Biochemist: The target is a FeoA family protein from Wielerella bovis.

Target sequence: MNAIQLDALPKGMIATITEIITNPHFGEHDDSVSQRLVALGFGQGQTVEVVARGILGTGPYAVRLGNQSQFFLRHAEARKIMCIPSQAA

Starting binder: SEEMKRIEKTVREGMKQMREAIKKGKVNGMKLRTPEGNPVYISPEMSPEQSLESLLILLQQYKEKVKENKELVKEIDELMEEIKKLLAQ

In silico complex, binder last:
């Protein structure tokens, strides 16, 4: 049972969000980025899946929440989202 | 089928918004949907380049769902090529 950052979640694997962490990349804006992610639905307990990535490793990440809304996140935003991968049923 | 017609309508509306945004030079504020009709959110703080890459990913998703409609696939490919040229600048 190991939490990983969302940018490390294999494509197509469903995970459950555990928390939003700080990322020094955002500096003074980090709290506002966290608040926006939570407001969009990236809160503890929400399921999440990476459905596509940009060609380069910097993102964007196409991410789907359990309500089926899709979000394009920057790499730095994806790194703020901790999740635990679900085991295969 | 009725579902496929709905998907094609969603795809064409998304492409229209993308073309309008590119012409105006304002890629934020679009109200895009997945081919299935679910909301799409693009981070407002993405660089113009990352926003364009997000559109390429969404267009690829559109193309996969309407792959039997050769005319629409051609239109999608043309828009994707236009966006790739913008990214190469």
């Amino acid at each position: 049972m190991n939490a990983i950052q969302l940018d490390a979640l294999p494509k197509g694997m469903i995970a459950t969000i555990t928390e939003i962490i700080t990322n020094p990349h955002f500096g003074e804006h980090d709290d506002s980025v966290s608040q926006r992610l939570v407001a969009l639905g990236f809160g503890q307990g929400q399921t999440v899946e990476v459905v596509a990535r940009g060609i380069l490793g910097t993102g964007p990440y196409a991410v789907r929440l359990g309500n089926q809304s899709q979000f394009f996140l920057r790499h730095a935003e994806a790194r703020k989202i901790m999740c635990i991968p679900s085991q295969a049923a | 089928s009725e579902e496929m017609k709905r998907i094609e309508k969603t795809v064409r509306e998304g492409m229209k918004q993308m073309r309008e945004a590119i012409k105006k030079g304002k890629v934020n504020g679009m109200k895009l949907r997945t081919p299935e009709g679910n909301p799409v959110y693009i981070s407002p703080e993405m660089s113009p380049e990352q926003s364009l890459e997000s559109l390429l990913i969404l267009l690829q998703q559109y193309k996969e769902k309407v792959k039997e409609n050769k005319e629409l696939v051609k239109e999608i490919d043309e828009l994707m090529e236009e966006i790739k040229k913008l990214l190469a600048q």

Structural biologist: Every structure and every effect on binding here is a computer prediction, with no experiment to confirm it.

Biochemist: The first replacement is N38D, in the binder's second strand, where Asn38 rests against the target's Gln68. What happens?

Structural biologist: The mutant is predicted to bind worse, so the starting design remains our template, the best so far. Asp38 still lies against Gln68, and the binder's Gln50 gains a hydrogen bond to the backbone of the target's Thr58. These contacts don't explain the decline.

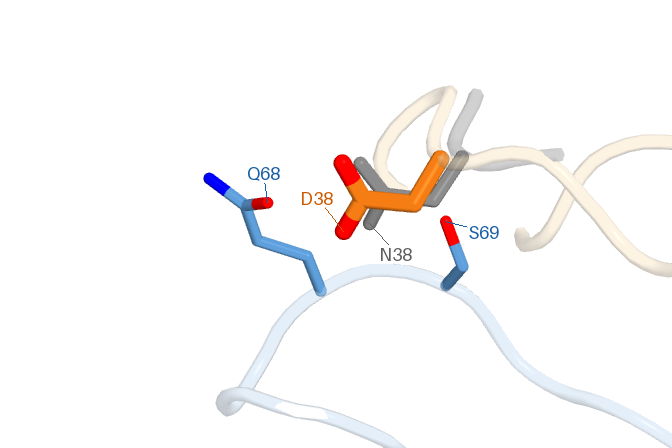
N38D beside the target's Gln68 and Ser69, with the old side chain gray, the new one orange and target residues blue. These views use one predicted model apiece and draw its polar contacts as dashes; only those that persist from model to model count as bonds in the text.

Biochemist: Along the same strand, Val40 sits against the target's Phe72. What does V40H do?

Structural biologist: Predicted binding is far worse. No reliable arrangement of the complex emerges, so I can't assign contacts to His40. Perhaps a larger, polar ring cannot fill in for a compact hydrophobic side chain that also favors a strand conformation.

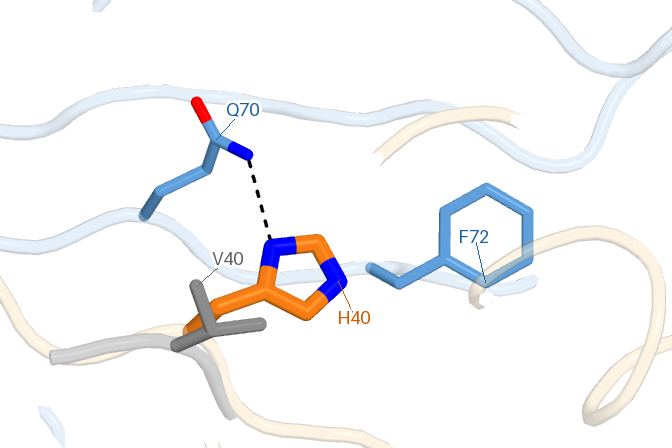
V40H with the target's Gln70 and Phe72.

Biochemist: Gln61, in the binder's second helix, hydrogen-bonds to the target's Gln70. How does Q61R fare?

Structural biologist: This one is predicted to bind much worse. Arg61 keeps a hydrogen bond to Gln70, and the binder's Val40 now touches that residue too. The bond alone is evidently not enough, and arginine may be too large for the site.

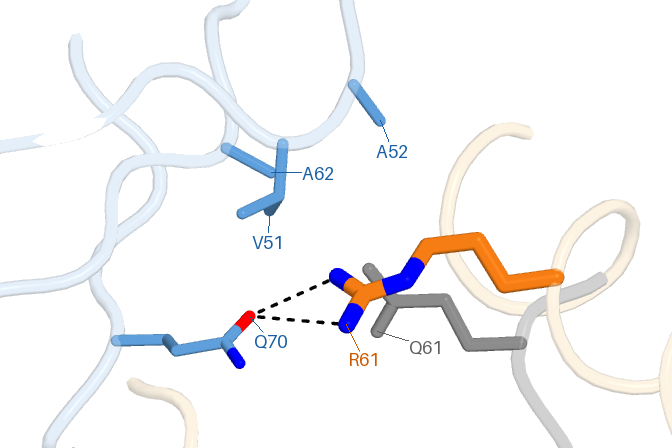
Q61R near the target's Val51, Ala52, Ala62 and Gln70.

Biochemist: What about V40Y, replacing the valine that meets the target's Phe72?

Structural biologist: The prediction is for far worse binding, again with no trustworthy placement of the binder. Aromatic rings can pack well together, but only where there is room, and I suspect there is too little here.

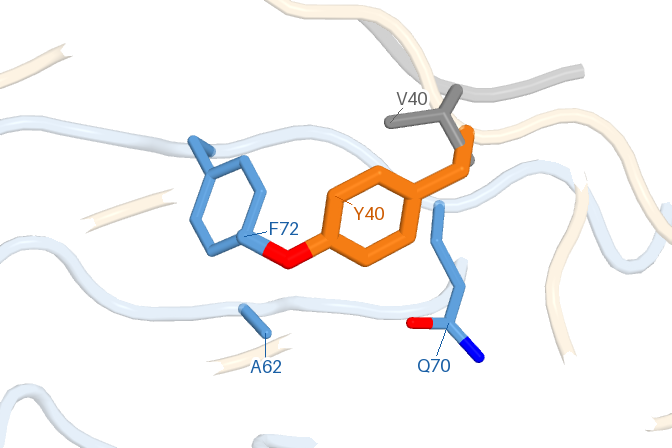
V40Y with the target's Ala62, Gln70 and Phe72.

Biochemist: Glu53, in the second helix, leans on the target's Pro60. Does shortening it with E53D matter?

Structural biologist: Binding is predicted to be about the same, and the template stays. Asp53 still touches Pro60 and adds a hydrogen bond to the backbone of the target's Ile55, while the binder's Gln50 bonds to the Thr58 backbone. Such bonds may simply replace ones to water, for little net gain.

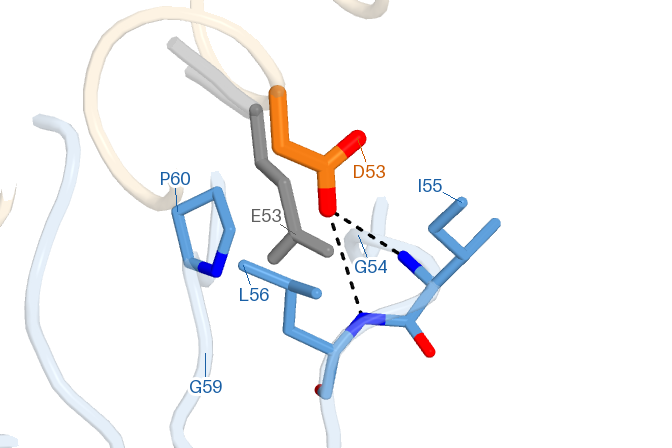
E53D beside the target's Gly54, Ile55, Leu56, Gly59 and Pro60.

Biochemist: In the loop after the binder's second strand, Ser43 only grazes the target's Phe72, Arg74 and Glu77. What comes of S43N?

Structural biologist: The mutant is predicted to bind better and becomes the template. Asn43 hydrogen-bonds to the Phe72 backbone and to Glu77. Elsewhere on the binder, Val40 gains contact with the target's Gln70, and Glu45 loses its salt bridge to Arg74. The longer amide probably reaches partners that serine cannot, securing the end of the strand.

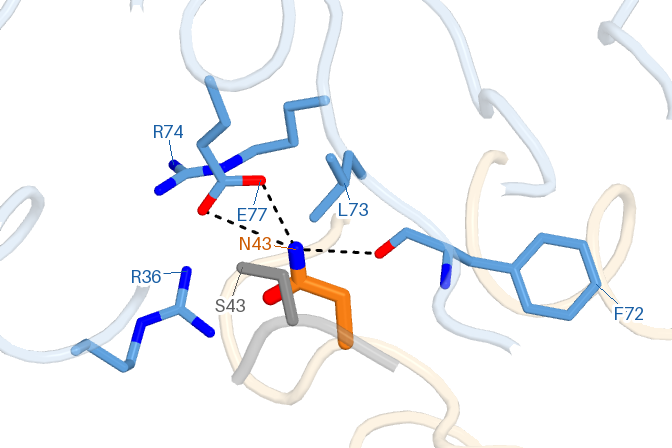
S43N among the target's Arg36, Phe72, Leu73, Arg74 and Glu77.

Biochemist: On that new template, take P39F. The binder's Pro39 makes a backbone hydrogen bond with the target's Gln70, pairing strand with strand.

Structural biologist: It is predicted to bind far worse. Phe39 keeps the backbone bond, but the binder's Val40 leaves Gln70, and Asn43 loses its bond to the target's Phe72 backbone. Proline restricts backbone rotation, so it may hold the strand in a shape that suits its neighbors.

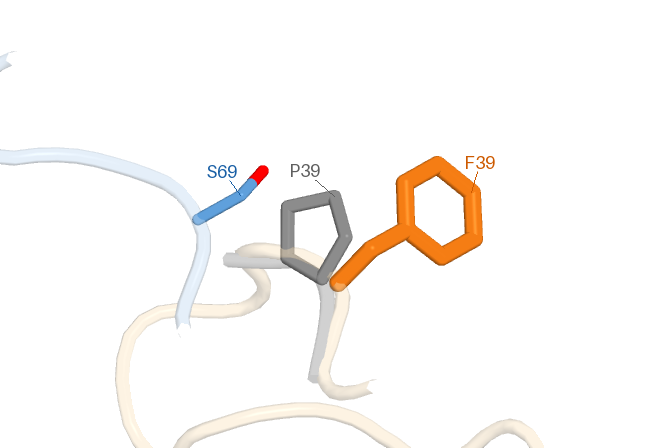
P39F next to the target's Ser69.

Biochemist: Leu58, in the second helix, makes only glancing contact with the target's Phe72. And with L58K?

Structural biologist: Much worse binding is predicted. Lys58 lies against Phe72 and hydrogen-bonds to the target's Gln70, while the binder's Gln61 loses its own bond there. The binder's Pro39 also meets the target's Ser69. A charge is probably costly in this hydrophobic setting, and leucine may help support the binder's fold.

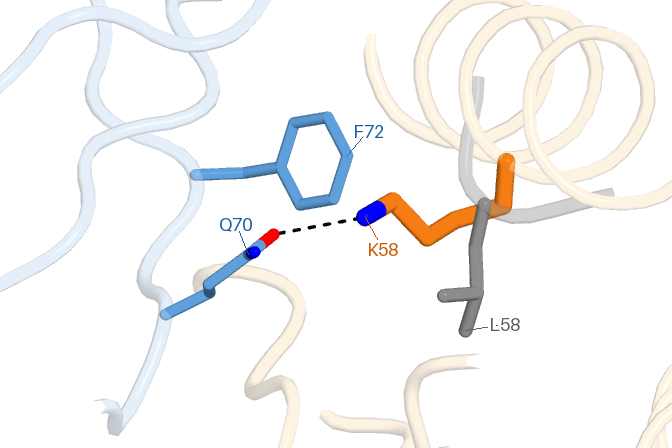
L58K with the target's Gln70 and Phe72.

Biochemist: In the template, the binder's loop residue Glu45 rests on the target's Arg74. What is the effect of E45A?

Structural biologist: Predicted binding is essentially unchanged, so we keep the template. Ala45 hardly reaches Arg74, which suggests that the glutamate contributes little overall once Asn43 is present.

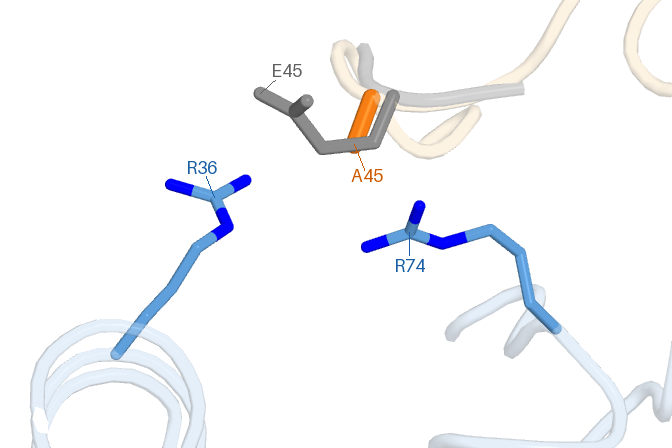
E45A near the target's Arg36 and Arg74.

Biochemist: Back to Pro39 and its backbone bond with the target's Gln70. How does P39L compare?

Structural biologist: This mutant is also predicted to bind far worse. The backbone bond survives, but the binder's Val40 again loses touch with Gln70. With an aliphatic and an aromatic replacement behaving alike, proline's shape seems more important than hydrophobicity.

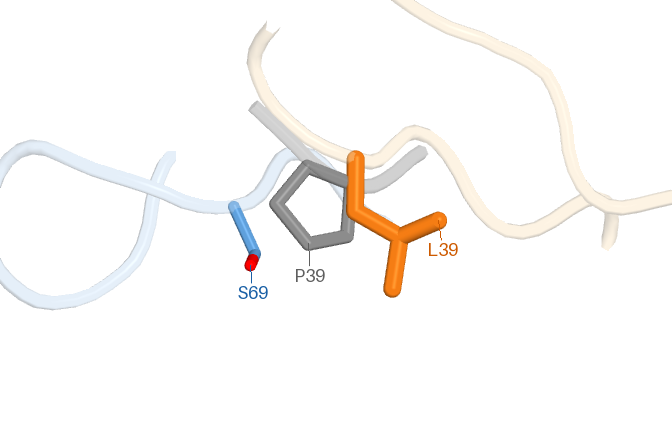
P39L next to the target's Ser69.

Biochemist: E45G removes the side chain that lies on the target's Arg74 altogether. Where does that leave us?

Structural biologist: With a binder predicted to bind worse than the template. Gly45 scarcely touches Arg74, and the binder's Asn43 loses its bond to the target's Phe72 backbone. Since alanine is tolerated, the likely cause is glycine's flexibility loosening the loop.

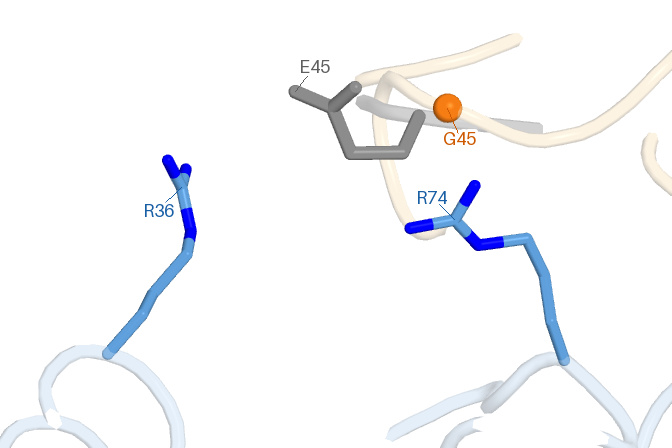
E45G near the target's Arg36 and Arg74.

Biochemist: Gln50, in the second helix, just brushes the target's Pro60 and Arg74. What does Q50Y give?

Structural biologist: Far worse binding, by the prediction. Tyr50 does settle against Pro60, often a favorable pairing, so the contacts offer no clear explanation. The ring may be awkward to accommodate beside this target loop.

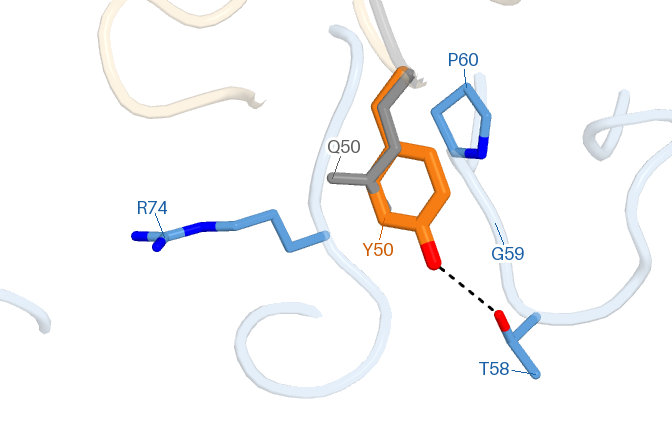
Q50Y with the target's Thr58, Gly59, Pro60 and Arg74.

Biochemist: N38Q lengthens the binder's amide beside the target's Gln68. Is there a difference?

Structural biologist: Yes, it is predicted to bind worse. Gln38 still touches Gln68, so the cause isn't apparent from the contacts. Taken with the aspartate result, it hints that both asparagine's length and its neutrality matter.

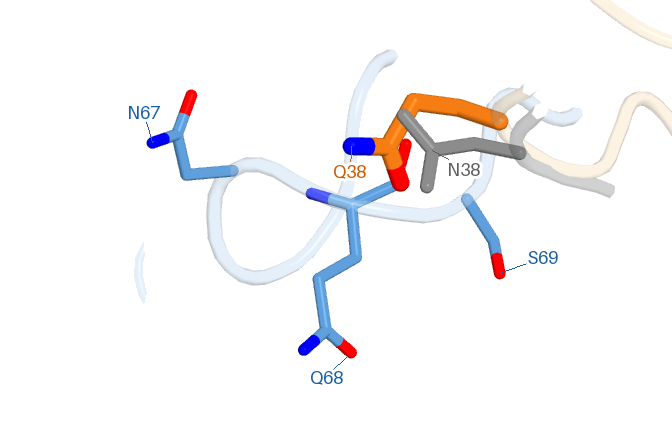
N38Q beside the target's Asn67, Gln68 and Ser69.

Biochemist: The binder's Tyr41 makes backbone hydrogen bonds with the target's Gln70 and Phe72, and packs against Phe71. What about Y41F?

Structural biologist: The mutant is predicted to bind about as well as the template, which we retain. Phe41 preserves all those contacts. The backbone and ring apparently do the work, and the hydroxyl is dispensable.

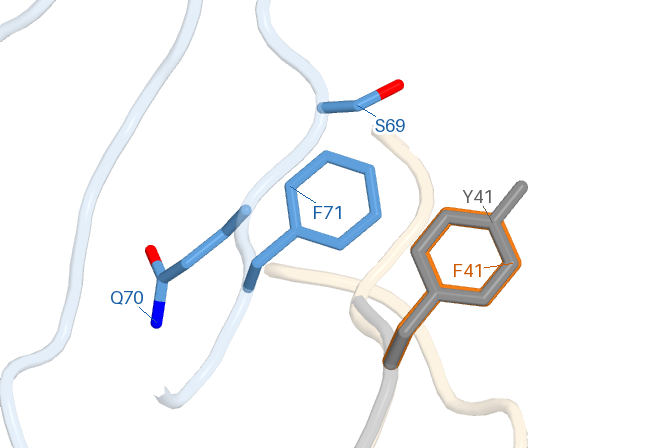
Y41F along the target's Ser69, Gln70 and Phe71.

Biochemist: Ser54, in the second helix, sits against the target's Phe72. How does S54V turn out?

Structural biologist: It is predicted to bind much worse. Val54 touches the target's Pro60 as well as Phe72, the binder's Asn38 bonds to the target's Gln68 backbone, and Glu45 regains its salt bridge to Arg74. But along the binder's strand and loop, Val40 leaves Gln70, Ile42 leaves Phe72, and Asn43 loses its backbone partner. The extra bulk probably wedges that segment out of position.

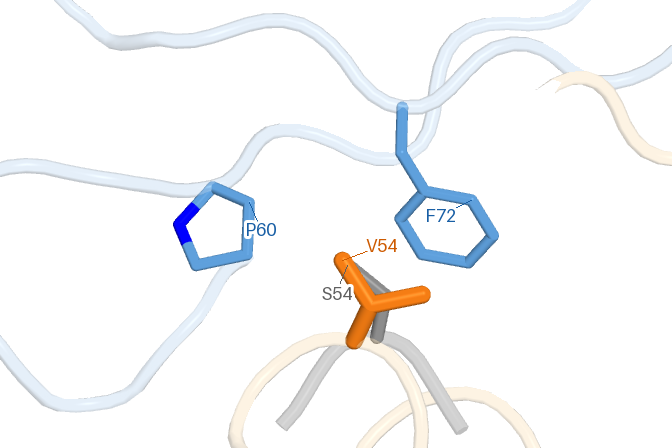
S54V with the target's Pro60 and Phe72.

Biochemist: In the template, Val40 touches both Gln70 and Phe72 of the target. What follows from V40E?

Structural biologist: Predicted binding is far worse. Glu40 keeps both contacts and even hydrogen-bonds to Gln70, but that probably can't repay the cost of partly burying a charge beside Phe72. Histidine, tyrosine and glutamate all point to a preference for something compact and nonpolar.

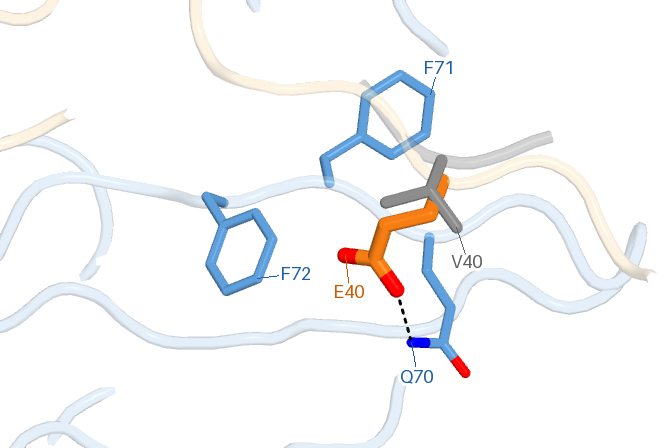
V40E against the target's Gln70, Phe71 and Phe72.

Biochemist: Next is E45F, again replacing the loop glutamate that rests on the target's Arg74.

Structural biologist: Better binding is predicted, and this mutant becomes the template, carrying Asn43 with it. Phe45 packs against the target's Arg36 instead. An aromatic face can lie favorably along arginine's chain and flat, charged tip. Because alanine makes no real difference, the gain likely comes from the ring rather than just from losing the acid.

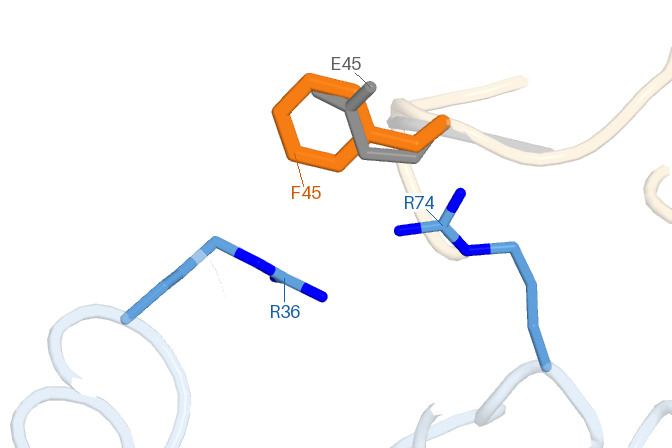
E45F with the target's Arg36 and Arg74.

Biochemist: With that template, what does S54M do to the serine lying against the target's Phe72?

Structural biologist: The mutant is predicted to bind far worse. Met54 still touches Phe72, and the binder's Thr34 and Tyr41 pick up contacts with the target's Gln70 and Ser69, respectively. However, the binder's Tyr41 loses its backbone bond to Phe72, Ile42 loses that residue too, and Val40 leaves Gln70. As with valine, a larger side chain seems to disturb the strand pairing.

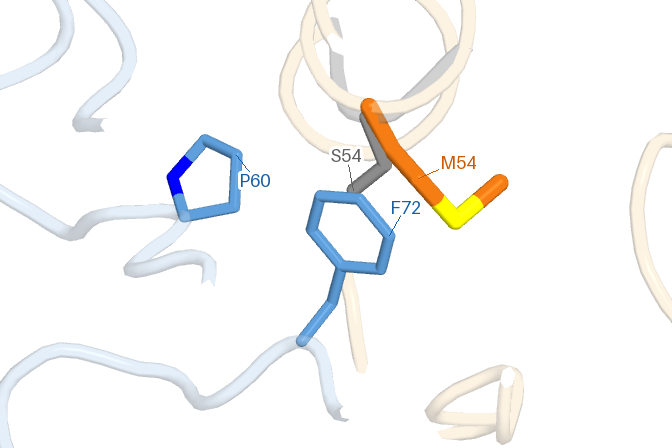
S54M with the target's Pro60 and Phe72.

Biochemist: And Q61W, replacing the helix glutamine that hydrogen-bonds to the target's Gln70?

Structural biologist: Binding is predicted to be much worse. Trp61 packs on the target's Val51 and Gln70 but lacks the hydrogen bond, while the binder's Thr34 meets Gln70 and Pro39 meets the target's Ser69. Together with arginine, this suggests that bulky residues upset the fit here.

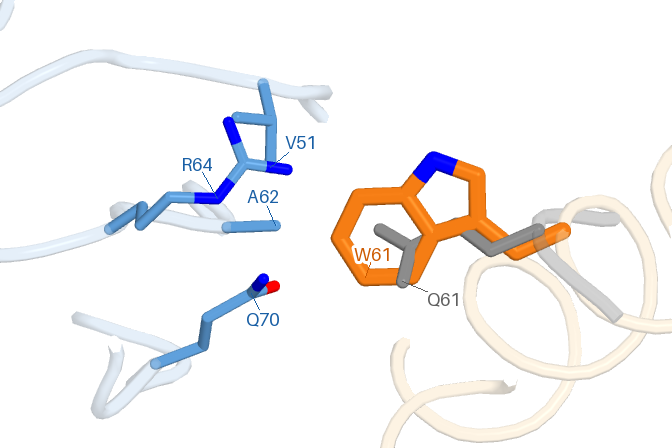
Q61W among the target's Val51, Ala62, Arg64 and Gln70.

Biochemist: Which design is best overall?

Structural biologist: The one combining S43N and E45F. It is predicted to bind far better than the starting design, and its interface is modelled with confidence.

Final binder: SEEMKRIEKTVREGMKQMREAIKKGKVNGMKLRTPEGNPVYINPFMSPEQSLESLLILLQQYKEKVKENKELVKEIDELMEEIKKLLAQ

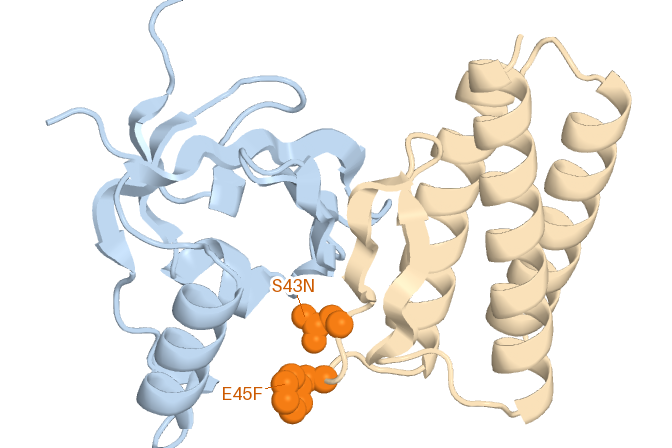
The whole final complex, with the target pale blue, the binder pale orange and the side chains that differ from the start as orange spheres.

Biochemist: So what does this target want from a binder?

Structural biologist: The predictions favor a strand paired with the target's Gln70 to Phe72 through the backbones of binder residues 39 and 41. On the binder, they favor asparagine at 38, proline at 39, compact hydrophobic valine at 40, and tyrosine or phenylalanine at 41 against the target's Phe71. The target's Phe72 is the hub, surrounded by the binder's Val40, Ile42, Met46, Ser54 and Ile57, although positions 42, 46 and 57 are untested.

In the binder's loop, they favor asparagine at 43 to bond with the target's Phe72 backbone and Glu77, and an aromatic ring at 45 against the target's Arg36. In the binder's helix, they favor a small residue at 54, leucine at 58, and glutamine at 50 and 61, with either acid acceptable at 53.

They argue against charge at binder positions 38, 40 and 58, glycine at 45, and added bulk at 40, 50, 54 and 61. A new contact seldom seems worth having if it unsettles the paired strands or the packing around the target's Phe72.